Antibody Fv substitutions against a Pelagophyceae cystatin domain

The target is a cystatin domain-containing protein from Pelagophyceae: MPVCGGFSDDREMTDEVREIAEALKREMEAALGETFAVFEPLSFSSQVVAGTNYNVKIHVGKDKSILAKVHKPLPHKAQPPNLMTVTWVA

The starting Fv, with heavy (H:) and light (L:) chains each numbered sequentially, is: VH: QVQLKESGPGLVAPSQSLSITCTVSGFSLTDYQVHWVRQPPGKGLEWLGMMRTDDEKYYNSALKSRLSISKDNSKSQVFLKMNSLQTDDTAMYYCASYFFTGGELKSYWGQGTSVTVSS VL: DIVMTQSPSSLAMSVGQKVTMNCKSSQSLLNKSHNDNFLAWYQQKPGQSPKLLIYFASDRASGVPDRFIGSGSGTDFTLTISSVEAEDLADYFCQQTLNSLRTFGGGTKVEIK

Folding the sequences together gives this model.
């Protein structure tokens, strides 16, 4: 039985999730106080809500990664995905 | 509701050390970073430093040799230590956190704690 | 380190007048990857903690009135209050957010006469 509202296992990056991460790069940089010359979305997990939540793992160089939590609203809302949180992966 | 609160010694003698605690609520220190800023009376804001969630630390270049930041995630506390205090270290000391969520940047500050360095 | 310089250090205006204050950085704050300037403006009313007004040089934080207008690019930035109100009595600070050191400007004191 699927766990309703649970996050999926990690998946390989898709063009859609990569584009979402790229569109939110400026907000991630502002939140963290960084400028990323390397920004490589690697993988993600997803959760069905009213829309979709993504946990996106992104390589940013020097063997460091960040984890971005993103909300993609339902399509009929005509609103772009938005950044919920971003943090450094330990 | 996000809150930050500073607690410090009030009065400190010159050459002694300052220790200030920032207690946070409404968020986890595993998810968000806390910055330290001070303001001498009648003067501007001076950024002091911060500690990232992966334990990397950054300090104001002019003060780096005297500063140390640490945290205890389980107590929701961040600590600032400053050594070798002088009278020009008299200031209001703030902790602050920055969130980019919901498409906007949000800034949360404590009320500040006054520290006077005097003999 | 990036040095932030504000001018004027103080000014006094009557209610309804336009207030203009300037902030200059020693290095460009432009992030070329997405052409955003990493410059913030804060308001600090007497006896209060700082409050974020503007980020990315021109984006207003939530709840900030339309009269606060941020502009500029690269090394030269301006905060304008299009029609100042009595409640705008405060110190205003710019801050670079391009790197981890997050340097503040020296501030501009706005008084209402």
């Amino acid at each position: 039985m699927p766990v309703c509202g649970g996050f999926s296992d990690d998946r390989e990056m898709t063009d859609e999730v990569r584009e979402i991460a790229e569109a939110l790069k400026r907000e991630m940089e502002a939140a963290l106080g960084e400028t990323f010359a390397v920004f490589e979305p690697l993988s993600f997990s997803s959760q069905v809500v009213a829309g979709t939540n993504y946990n996106v793992k992104i390589h940013v160089g020097k063997d460091k990664s960040i984890l971005a939590k993103v909300h993609k609203p339902l399509p009929h809302k005509a609103q772009p995905p938005n950044l919920m949180t971003v943090t450094w992966v330990a | 509701q996000v809150q930050l609160k500073e607690s410090g010694p009030g009065l400190v003698a010159p050459s002694q050390s300052l220790s200030i605690t920032c207690t946070v609520s409404g968020f986890s220190l595993t998810d968000y970073q806390v910055h330290w800023v001070r303001q001498p009376p009648g003067k501007g804001l001076e950024w002091l430093g911060m500690m990232r969630t992966d334990d990397e630390k950054y300090y104001n270049s002019a003060l780096k040799s005297r500063l140390s930041i640490s945290k205890d995630n389980s107590k929701s506390q961040v600590f600032l230590k400053m050594n070798s205090l002088q009278t020009d270290d008299t200031a209001m000391y703030y902790c602050a956190s920055y969130f980019f969520t919901g498409g906007e940047l949000k800034s949360y500050w404590g009320q500040g704690t006054s520290v006077t360095v005097s003999s | 380190d990036i040095v932030m310089t504000q001018s004027p250090s103080s000014l006094a205006m009557s209610v309804g007048q336009k207030v203009t204050m300037n902030c200059k950085s020693s290095q460009s704050l432009l992030n070329k990857s997405h052409n955003d300037n990493f410059l913030a403006w804060y308001q600090q009313k007497p006896g209060q903690s700082p409050k974020l007004l503007i980020y990315f040089a021109s984006d207003r934080a939530s709840g900030v009135p339309d009269r606060f207008i941020g502009s500029g690019s690269g090394t030269d930035f301006t905060l304008t209050i299009s029609s100042v109100e009595a409640e705008d009595l405060a110190d205003y600070f710019c801050q670079q957010t391009l790197n981890s050191l997050r340097t503040f400007g020296g501030g501009t004191k706005v008084e209402i006469k």

All structures here are computer models, and their effects on binding are predicted, not measured.

1. Q: Does L:Asn99Arg affect how the Fv is predicted to bind the target? A: It seems to: binding weakens. L:Asn99, in CDR-L3, only grazes target Gly33, in the loop that follows the target's helix. With arginine, the model cannot place the Fv reliably. So faint a contact explains little, though a long, charged side chain may be hard to accommodate here. The starting design remains the current lead.

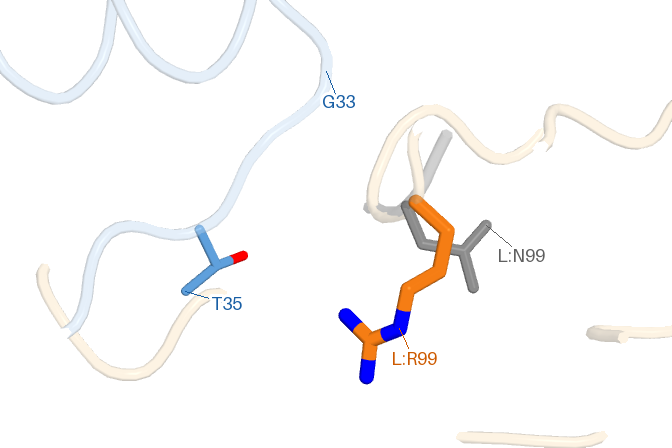
L:Asn99Arg near target Gly33 and Thr35, with the old side chain gray, the new one orange and target residues blue. These views use one predicted model apiece and draw its polar contacts as dashes; the text goes by what most predictions agree on, which may be fewer bonds.

2. Q: Is L:Leu101Ser predicted to disrupt association with the target? A: Yes, severely. L:Leu101 has no consistent contact with the target, yet the serine mutant finds no dependable binding position. The contacts do not account for this. One possibility is that the leucine's hydrophobic bulk supports CDR-L3, where its neighbours L:Ser100 and L:Arg102 both hydrogen-bond to the target. The leucine stays.

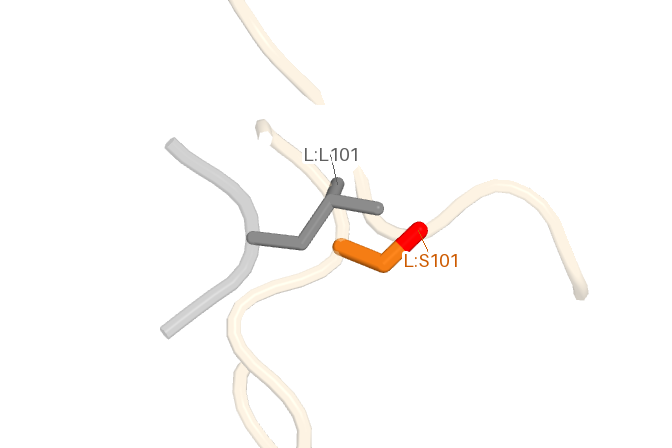
L:Leu101Ser, with no target residue near enough to be drawn.

3. Q: What is the expected affinity change for the H:Arg52Gln mutant? A: A large decrease. H:Arg52, in CDR-H2, forms a salt bridge with target Glu34 and rests against target Trp88, although it also lies near the like charge of target Lys64. Glutamine is shorter and neutral, and the mutant's placement is uncertain. The arginine's charge and reach probably outweigh any repulsion from the lysine, and it is retained.

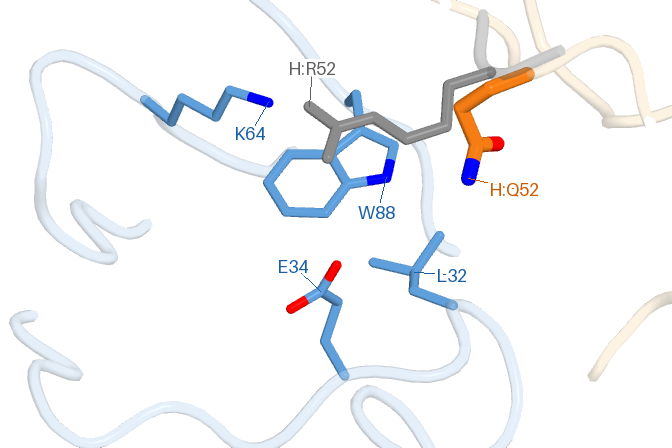
H:Arg52Gln with target Leu32, Glu34, Lys64 and Trp88.

4. Q: I need a binder at least as good as the current lead. Is H:Thr101Phe predicted to clear that bar? A: No, it falls short. H:Thr101, in CDR-H3, brushes target Leu83 and Met84 on a strand. Phenylalanine might seem suited to these hydrophobic neighbours, but it makes no lasting contact, and the salt bridge from H:Arg52 to target Glu34 disappears. The ring may shift the Fv instead of settling against the strand. The lead is unchanged.

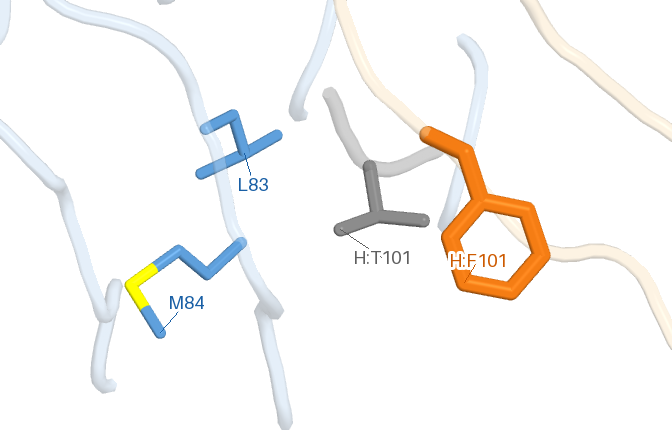
H:Thr101Phe beside target Leu83 and Met84.

5. Q: What does L:Arg102Leu do to predicted affinity? A: Lowers it sharply. L:Arg102, in CDR-L3, hydrogen-bonds to the backbone of target Ala30, near the end of the helix. Carbonyl oxygens at a helix end often lack partners, which makes them a good match for a positively charged donor. A leucine side chain cannot supply that bond, which may be why no reliable complex emerges. The arginine stays.

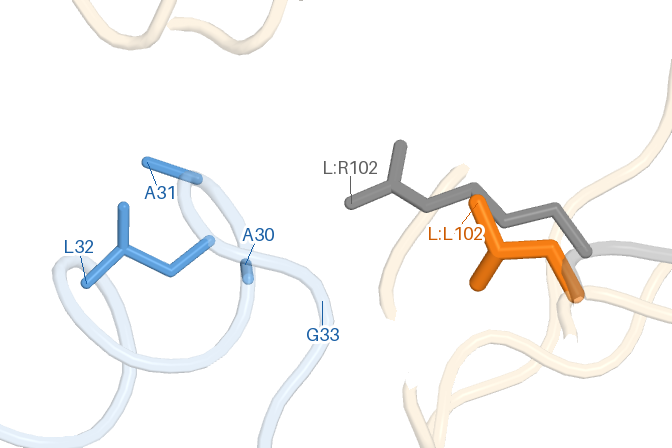
L:Arg102Leu with target Ala30, Ala31, Leu32 and Gly33.

6. Q: Would H:Thr101Asn tighten or loosen the modelled grip on the target? A: Loosen it considerably. The threonine's light touch on target Leu83 and Met84 gives way to a complex the model cannot settle. Since both an aromatic ring and a polar amide fare worse here, threonine's compact, branched shape may be what suits this part of CDR-H3. It remains in the lead.

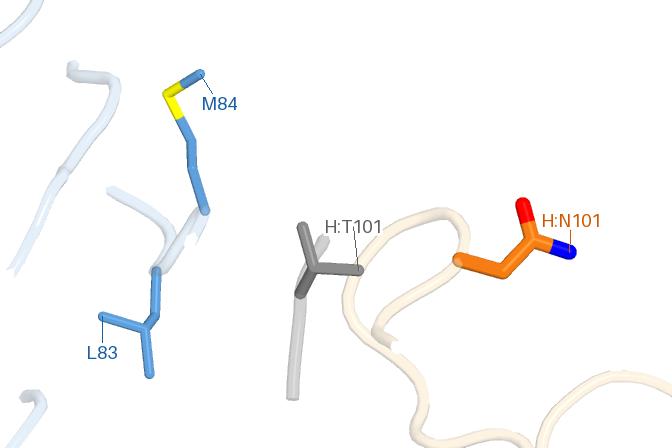
H:Thr101Asn laid onto the earlier design's pose, beside target Leu83 and Met84.

7. Q: Does L:Ser33Gln affect predicted binding? A: It seems to: binding weakens greatly. L:Ser33, in CDR-L1, has no persistent target contact in the current lead, and the glutamine mutant has no well-defined position on the target. No lost contact explains the size of the drop, and the substitution is not kept.

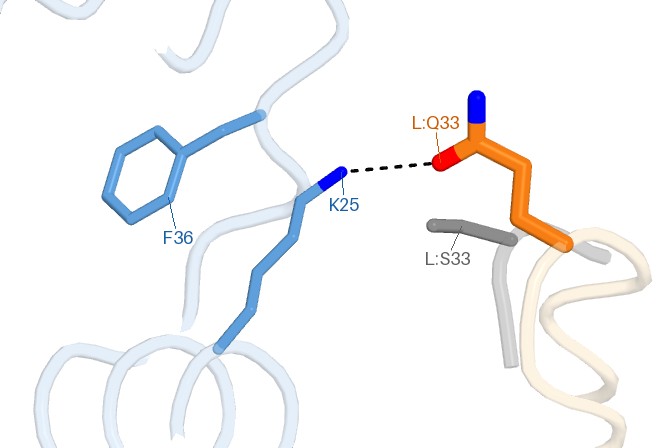
L:Ser33Gln near target Lys25 and Phe36.

8. Q: Is L:Asp36Ser predicted to disrupt association with the target? A: No, association is promoted. L:Asp36, in CDR-L1, lies against target Arg26 on the helix and forms a salt bridge with it, whereas serine only skims that arginine. The contacts alone would suggest the opposite result. An exposed salt bridge can be worth little once both charges give up water, so a small neutral residue may be the cheaper fit. This mutant becomes the current lead.

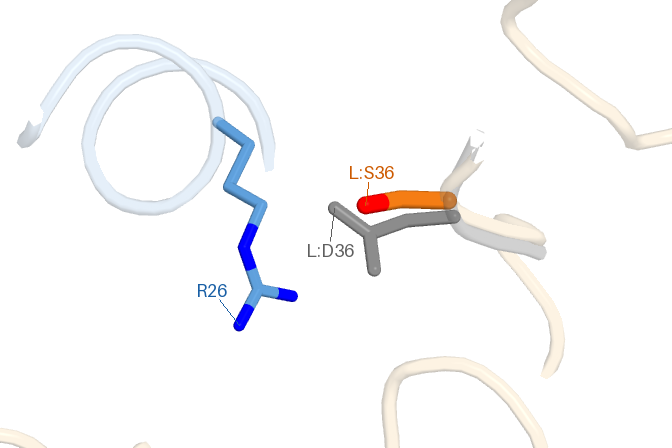
L:Asp36Ser beside target Arg26.

9. Q: What is the expected affinity change for the H:Tyr58Phe mutant? A: None to speak of. Either ring at this CDR-H2 position makes only glancing contact with target Glu34, so the tyrosine hydroxyl appears dispensable. L:Ser100 gains a hydrogen bond to the backbone of target Gly33, without a clear overall benefit. The lead keeps its tyrosine.

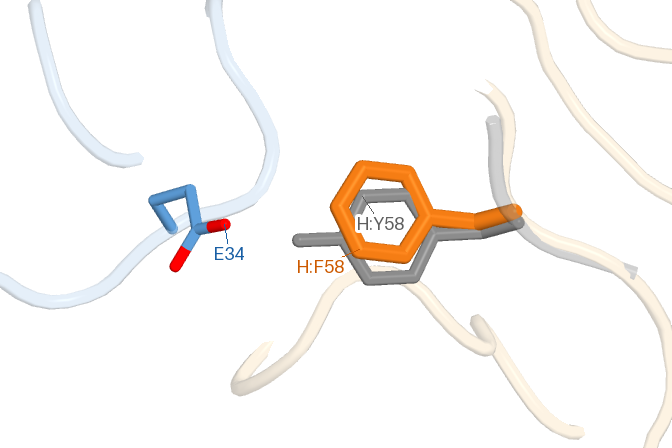
H:Tyr58Phe near target Glu34.

10. Q: Is H:Phe100His predicted to bind at least as well as the current lead? A: No, it falls far short. H:Phe100, in CDR-H3, lies against target Glu27, Ala30 and Ala31 on the helix and reaches target Leu83 on the strand. With histidine, the model finds no convincing arrangement. This largely nonpolar patch probably suits a hydrophobic ring better than a smaller, polar one. The phenylalanine stays.

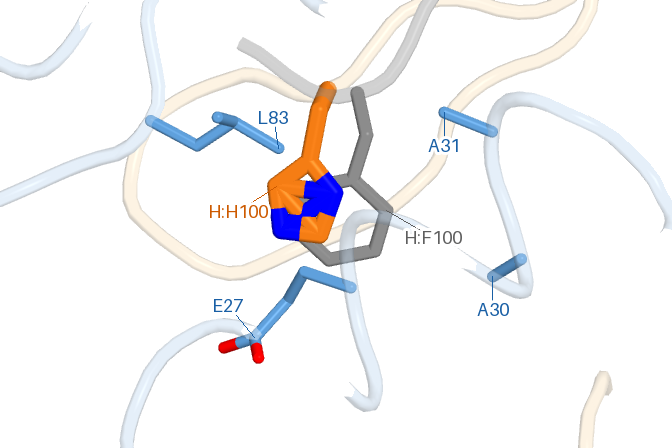
H:Phe100His with target Glu27, Ala30, Ala31 and Leu83.

11. Q: What does L:Phe56Val do to predicted affinity? A: Lowers it. L:Phe56, in CDR-L2, spans target Arg26 and Ala30, one helical turn apart, while valine reaches only Arg26. L:Ser36 moves against that arginine, but H:Phe100 loses its contact with target Ala30, and L:Arg102 loses its hydrogen bond to the same residue's backbone. The broad ring seems to help seat the helix for both chains, and it is retained.

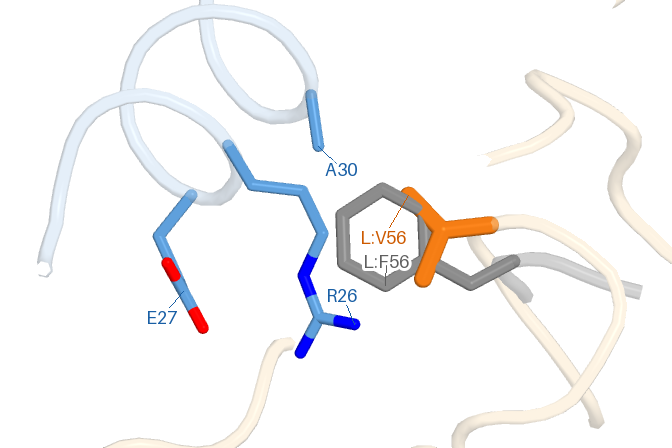
L:Phe56Val with target Arg26, Glu27 and Ala30.

12. Q: Would H:Leu105Tyr tighten or loosen the modelled grip? A: Tighten it. H:Leu105, in CDR-H3, makes no regular contact, but the longer tyrosine reaches target Ala30. Hydrogen bonds also appear from H:Tyr32 to the backbone of target Met84 and from L:Arg102 to the backbone of target Ala31. H:Gln33 trades its bond to the backbone of target Leu32 for one to target Trp88. Covering the small alanine with a ring plausibly improves the wider fit. This mutant, which also carries L:Asp36Ser, becomes the current lead.

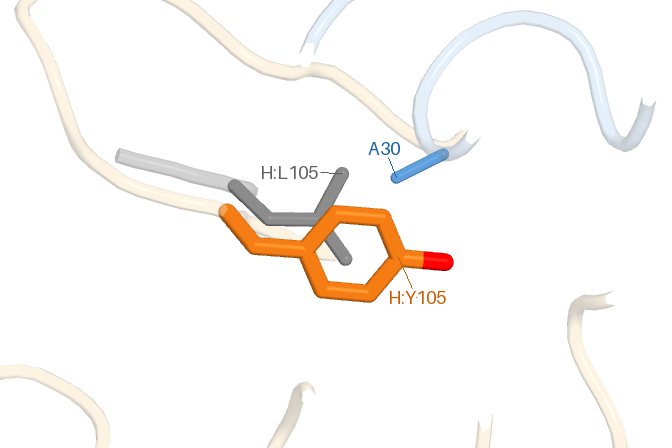
H:Leu105Tyr beside target Ala30.

13. Q: Does L:Ser33Asp affect predicted binding? A: It doesn't appear to. In the current lead, L:Ser33 hydrogen-bonds to target Lys25, and aspartate turns this into a salt bridge. The added attraction may be offset by the cost of stripping water from the charges. Aspartate is tolerated where glutamine was not, though in a different lead. The serine stays.

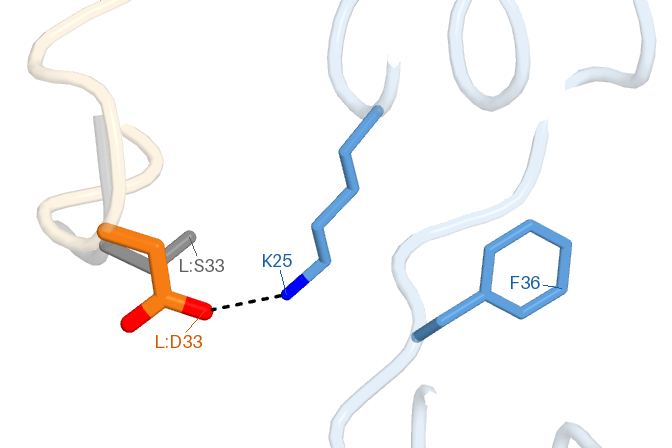
L:Ser33Asp near target Lys25 and Phe36.

14. Q: Is H:Asp31Glu predicted to disrupt association with the target? A: No, association is essentially unaffected. Both acids at this CDR-H1 position just brush target Val86 and Thr87, so the extra length finds no new partner. The backbone of L:Leu98 gains a hydrogen bond to target Thr35, to little net effect. The lead is unchanged.

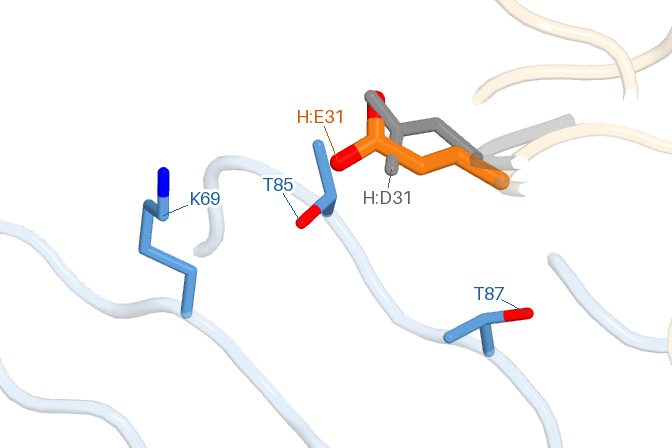
H:Asp31Glu near target Lys69, Thr85 and Thr87.

15. Q: What is the expected affinity change for L:Asn99Arg, now made in the current lead? A: A large decrease. Like the asparagine, the arginine only grazes target Gly33. L:His34 gains contact with target Lys25, while H:Gln33 loses its hydrogen bond to target Trp88. These shifts do not fully explain the drop, but arginine has now fared worse in both backgrounds, perhaps because it disturbs CDR-L3. The asparagine stays.

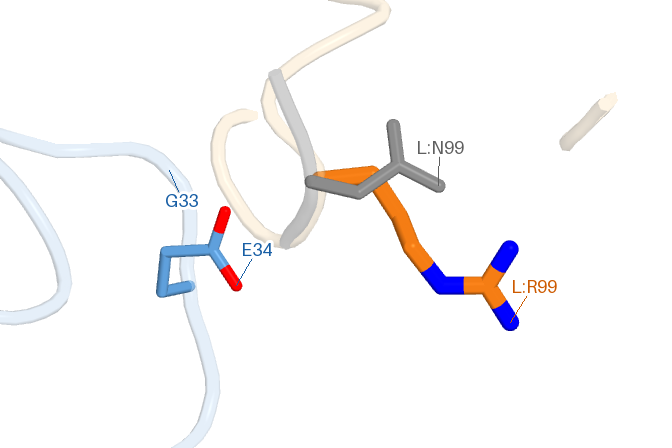
L:Asn99Arg near target Gly33 and Glu34.

16. Q: I need to match or beat the current lead. Is H:Phe100Asn predicted to do so? A: No, it falls far short. The phenylalanine covers target Glu27, Ala30 and Ala31, and with asparagine the Fv cannot be positioned with any certainty. Together with the histidine mutant, this suggests that smaller, polar side chains cannot replace the ring's nonpolar surface. The lead keeps H:Phe100.

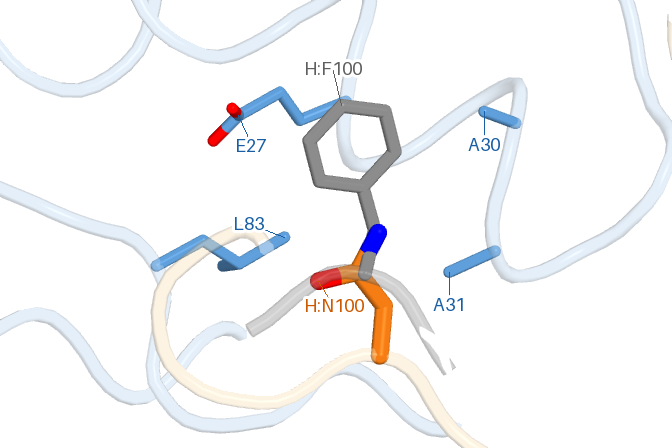
H:Phe100Asn with target Glu27, Ala30, Ala31 and Leu83.

17. Q: What does H:Phe99Val do to predicted affinity? A: Raises it. H:Phe99, in CDR-H3, has no stable contact with the target, and valine only just meets target Ala31. Meanwhile H:Tyr32 loses its hydrogen bond to the backbone of target Met84, and H:Phe100 loses contact with target Ala31. The gain is not evident from these changes, though a smaller side chain may let the loop settle more comfortably. This mutant becomes the current lead.

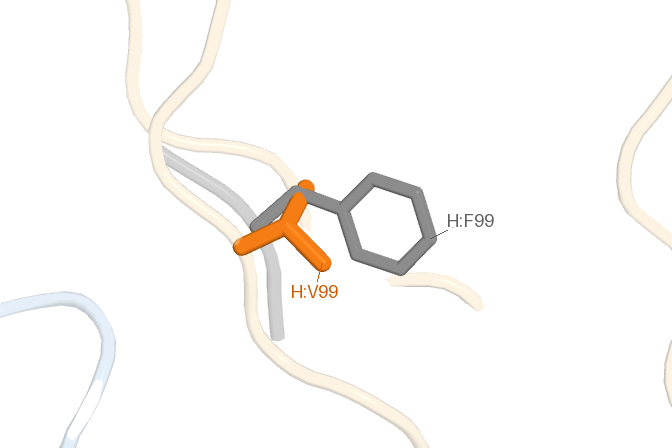
H:Phe99Val, with no target residue near enough to be drawn.

18. Q: Would L:Phe56Gln tighten or loosen the modelled grip? A: Loosen it greatly. The phenylalanine rests on target Arg26 and Ala30, and the glutamine mutant yields no trustworthy binding position. Valine was also worse here, in an earlier lead, which suggests that the helix calls for a flat, broad, hydrophobic face. The substitution is not kept.

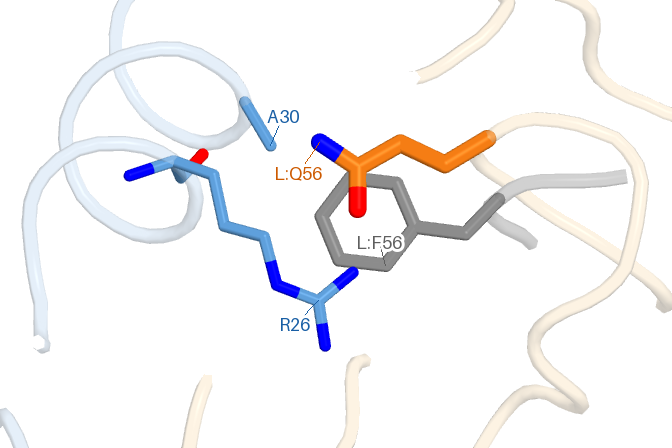
L:Phe56Gln laid onto the earlier design's pose, with target Arg26 and Ala30.

The best design overall carries L:Asp36Ser, H:Leu105Tyr and H:Phe99Val. It has a confidently modelled interface and is predicted to bind far better than the starting Fv. Its sequence is: VH: QVQLKESGPGLVAPSQSLSITCTVSGFSLTDYQVHWVRQPPGKGLEWLGMMRTDDEKYYNSALKSRLSISKDNSKSQVFLKMNSLQTDDTAMYYCASYVFTGGEYKSYWGQGTSVTVSS VL: DIVMTQSPSSLAMSVGQKVTMNCKSSQSLLNKSHNSNFLAWYQQKPGQSPKLLIYFASDRASGVPDRFIGSGSGTDFTLTISSVEAEDLADYFCQQTLNSLRTFGGGTKVEIK

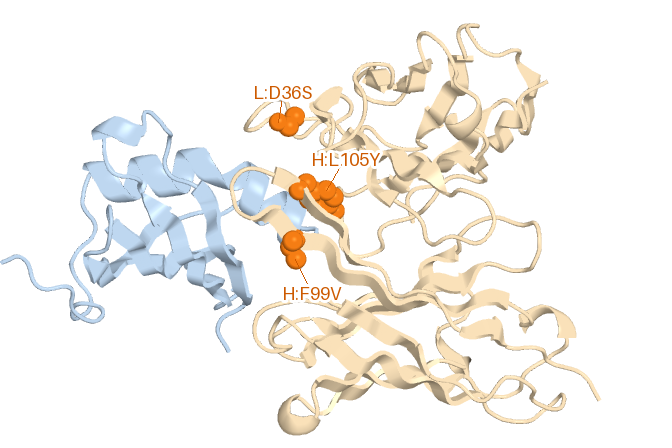
The whole final complex, with the target pale blue, the binder pale orange and the side chains that differ from the start as orange spheres.

Against this target, the predictions favor aromatic cover over the helix around target Arg26, Glu27 and Ala30, supplied by L:Phe56, H:Phe100 and H:Tyr105, alongside the untested L:Phe38. They also favor a long, positive donor at L:Arg102 for the backbone of target Ala30 and Ala31, and another arginine, H:Arg52, to pair with target Glu34 and lie against target Trp88. Compact side chains do best among those tried in CDR-H3 at H:Val99 and H:Thr101, the latter hydrogen-bonding to the backbone of target Met84 in the final model. That model also pairs H:Asp54 with target Lys64, and L:Asn31 and L:His34 with target Glu29, though no mutant tests these positions.

Salt bridges from CDR-L1 bring no predicted advantage: neutral L:Ser36, which ends up hydrogen-bonded to target Arg26, outperforms aspartate, and an acid facing target Lys25 changes little. Conservative substitutions at H:Asp31 and H:Tyr58 are tolerated. The predictions argue against smaller or polar replacements for H:Phe100 and L:Phe56, and against neutral residues in place of H:Arg52 or L:Arg102. They also disfavor arginine at L:Asn99, glutamine at L:Ser33 and serine at L:Leu101, a reminder that positions with little or no target contact can still matter.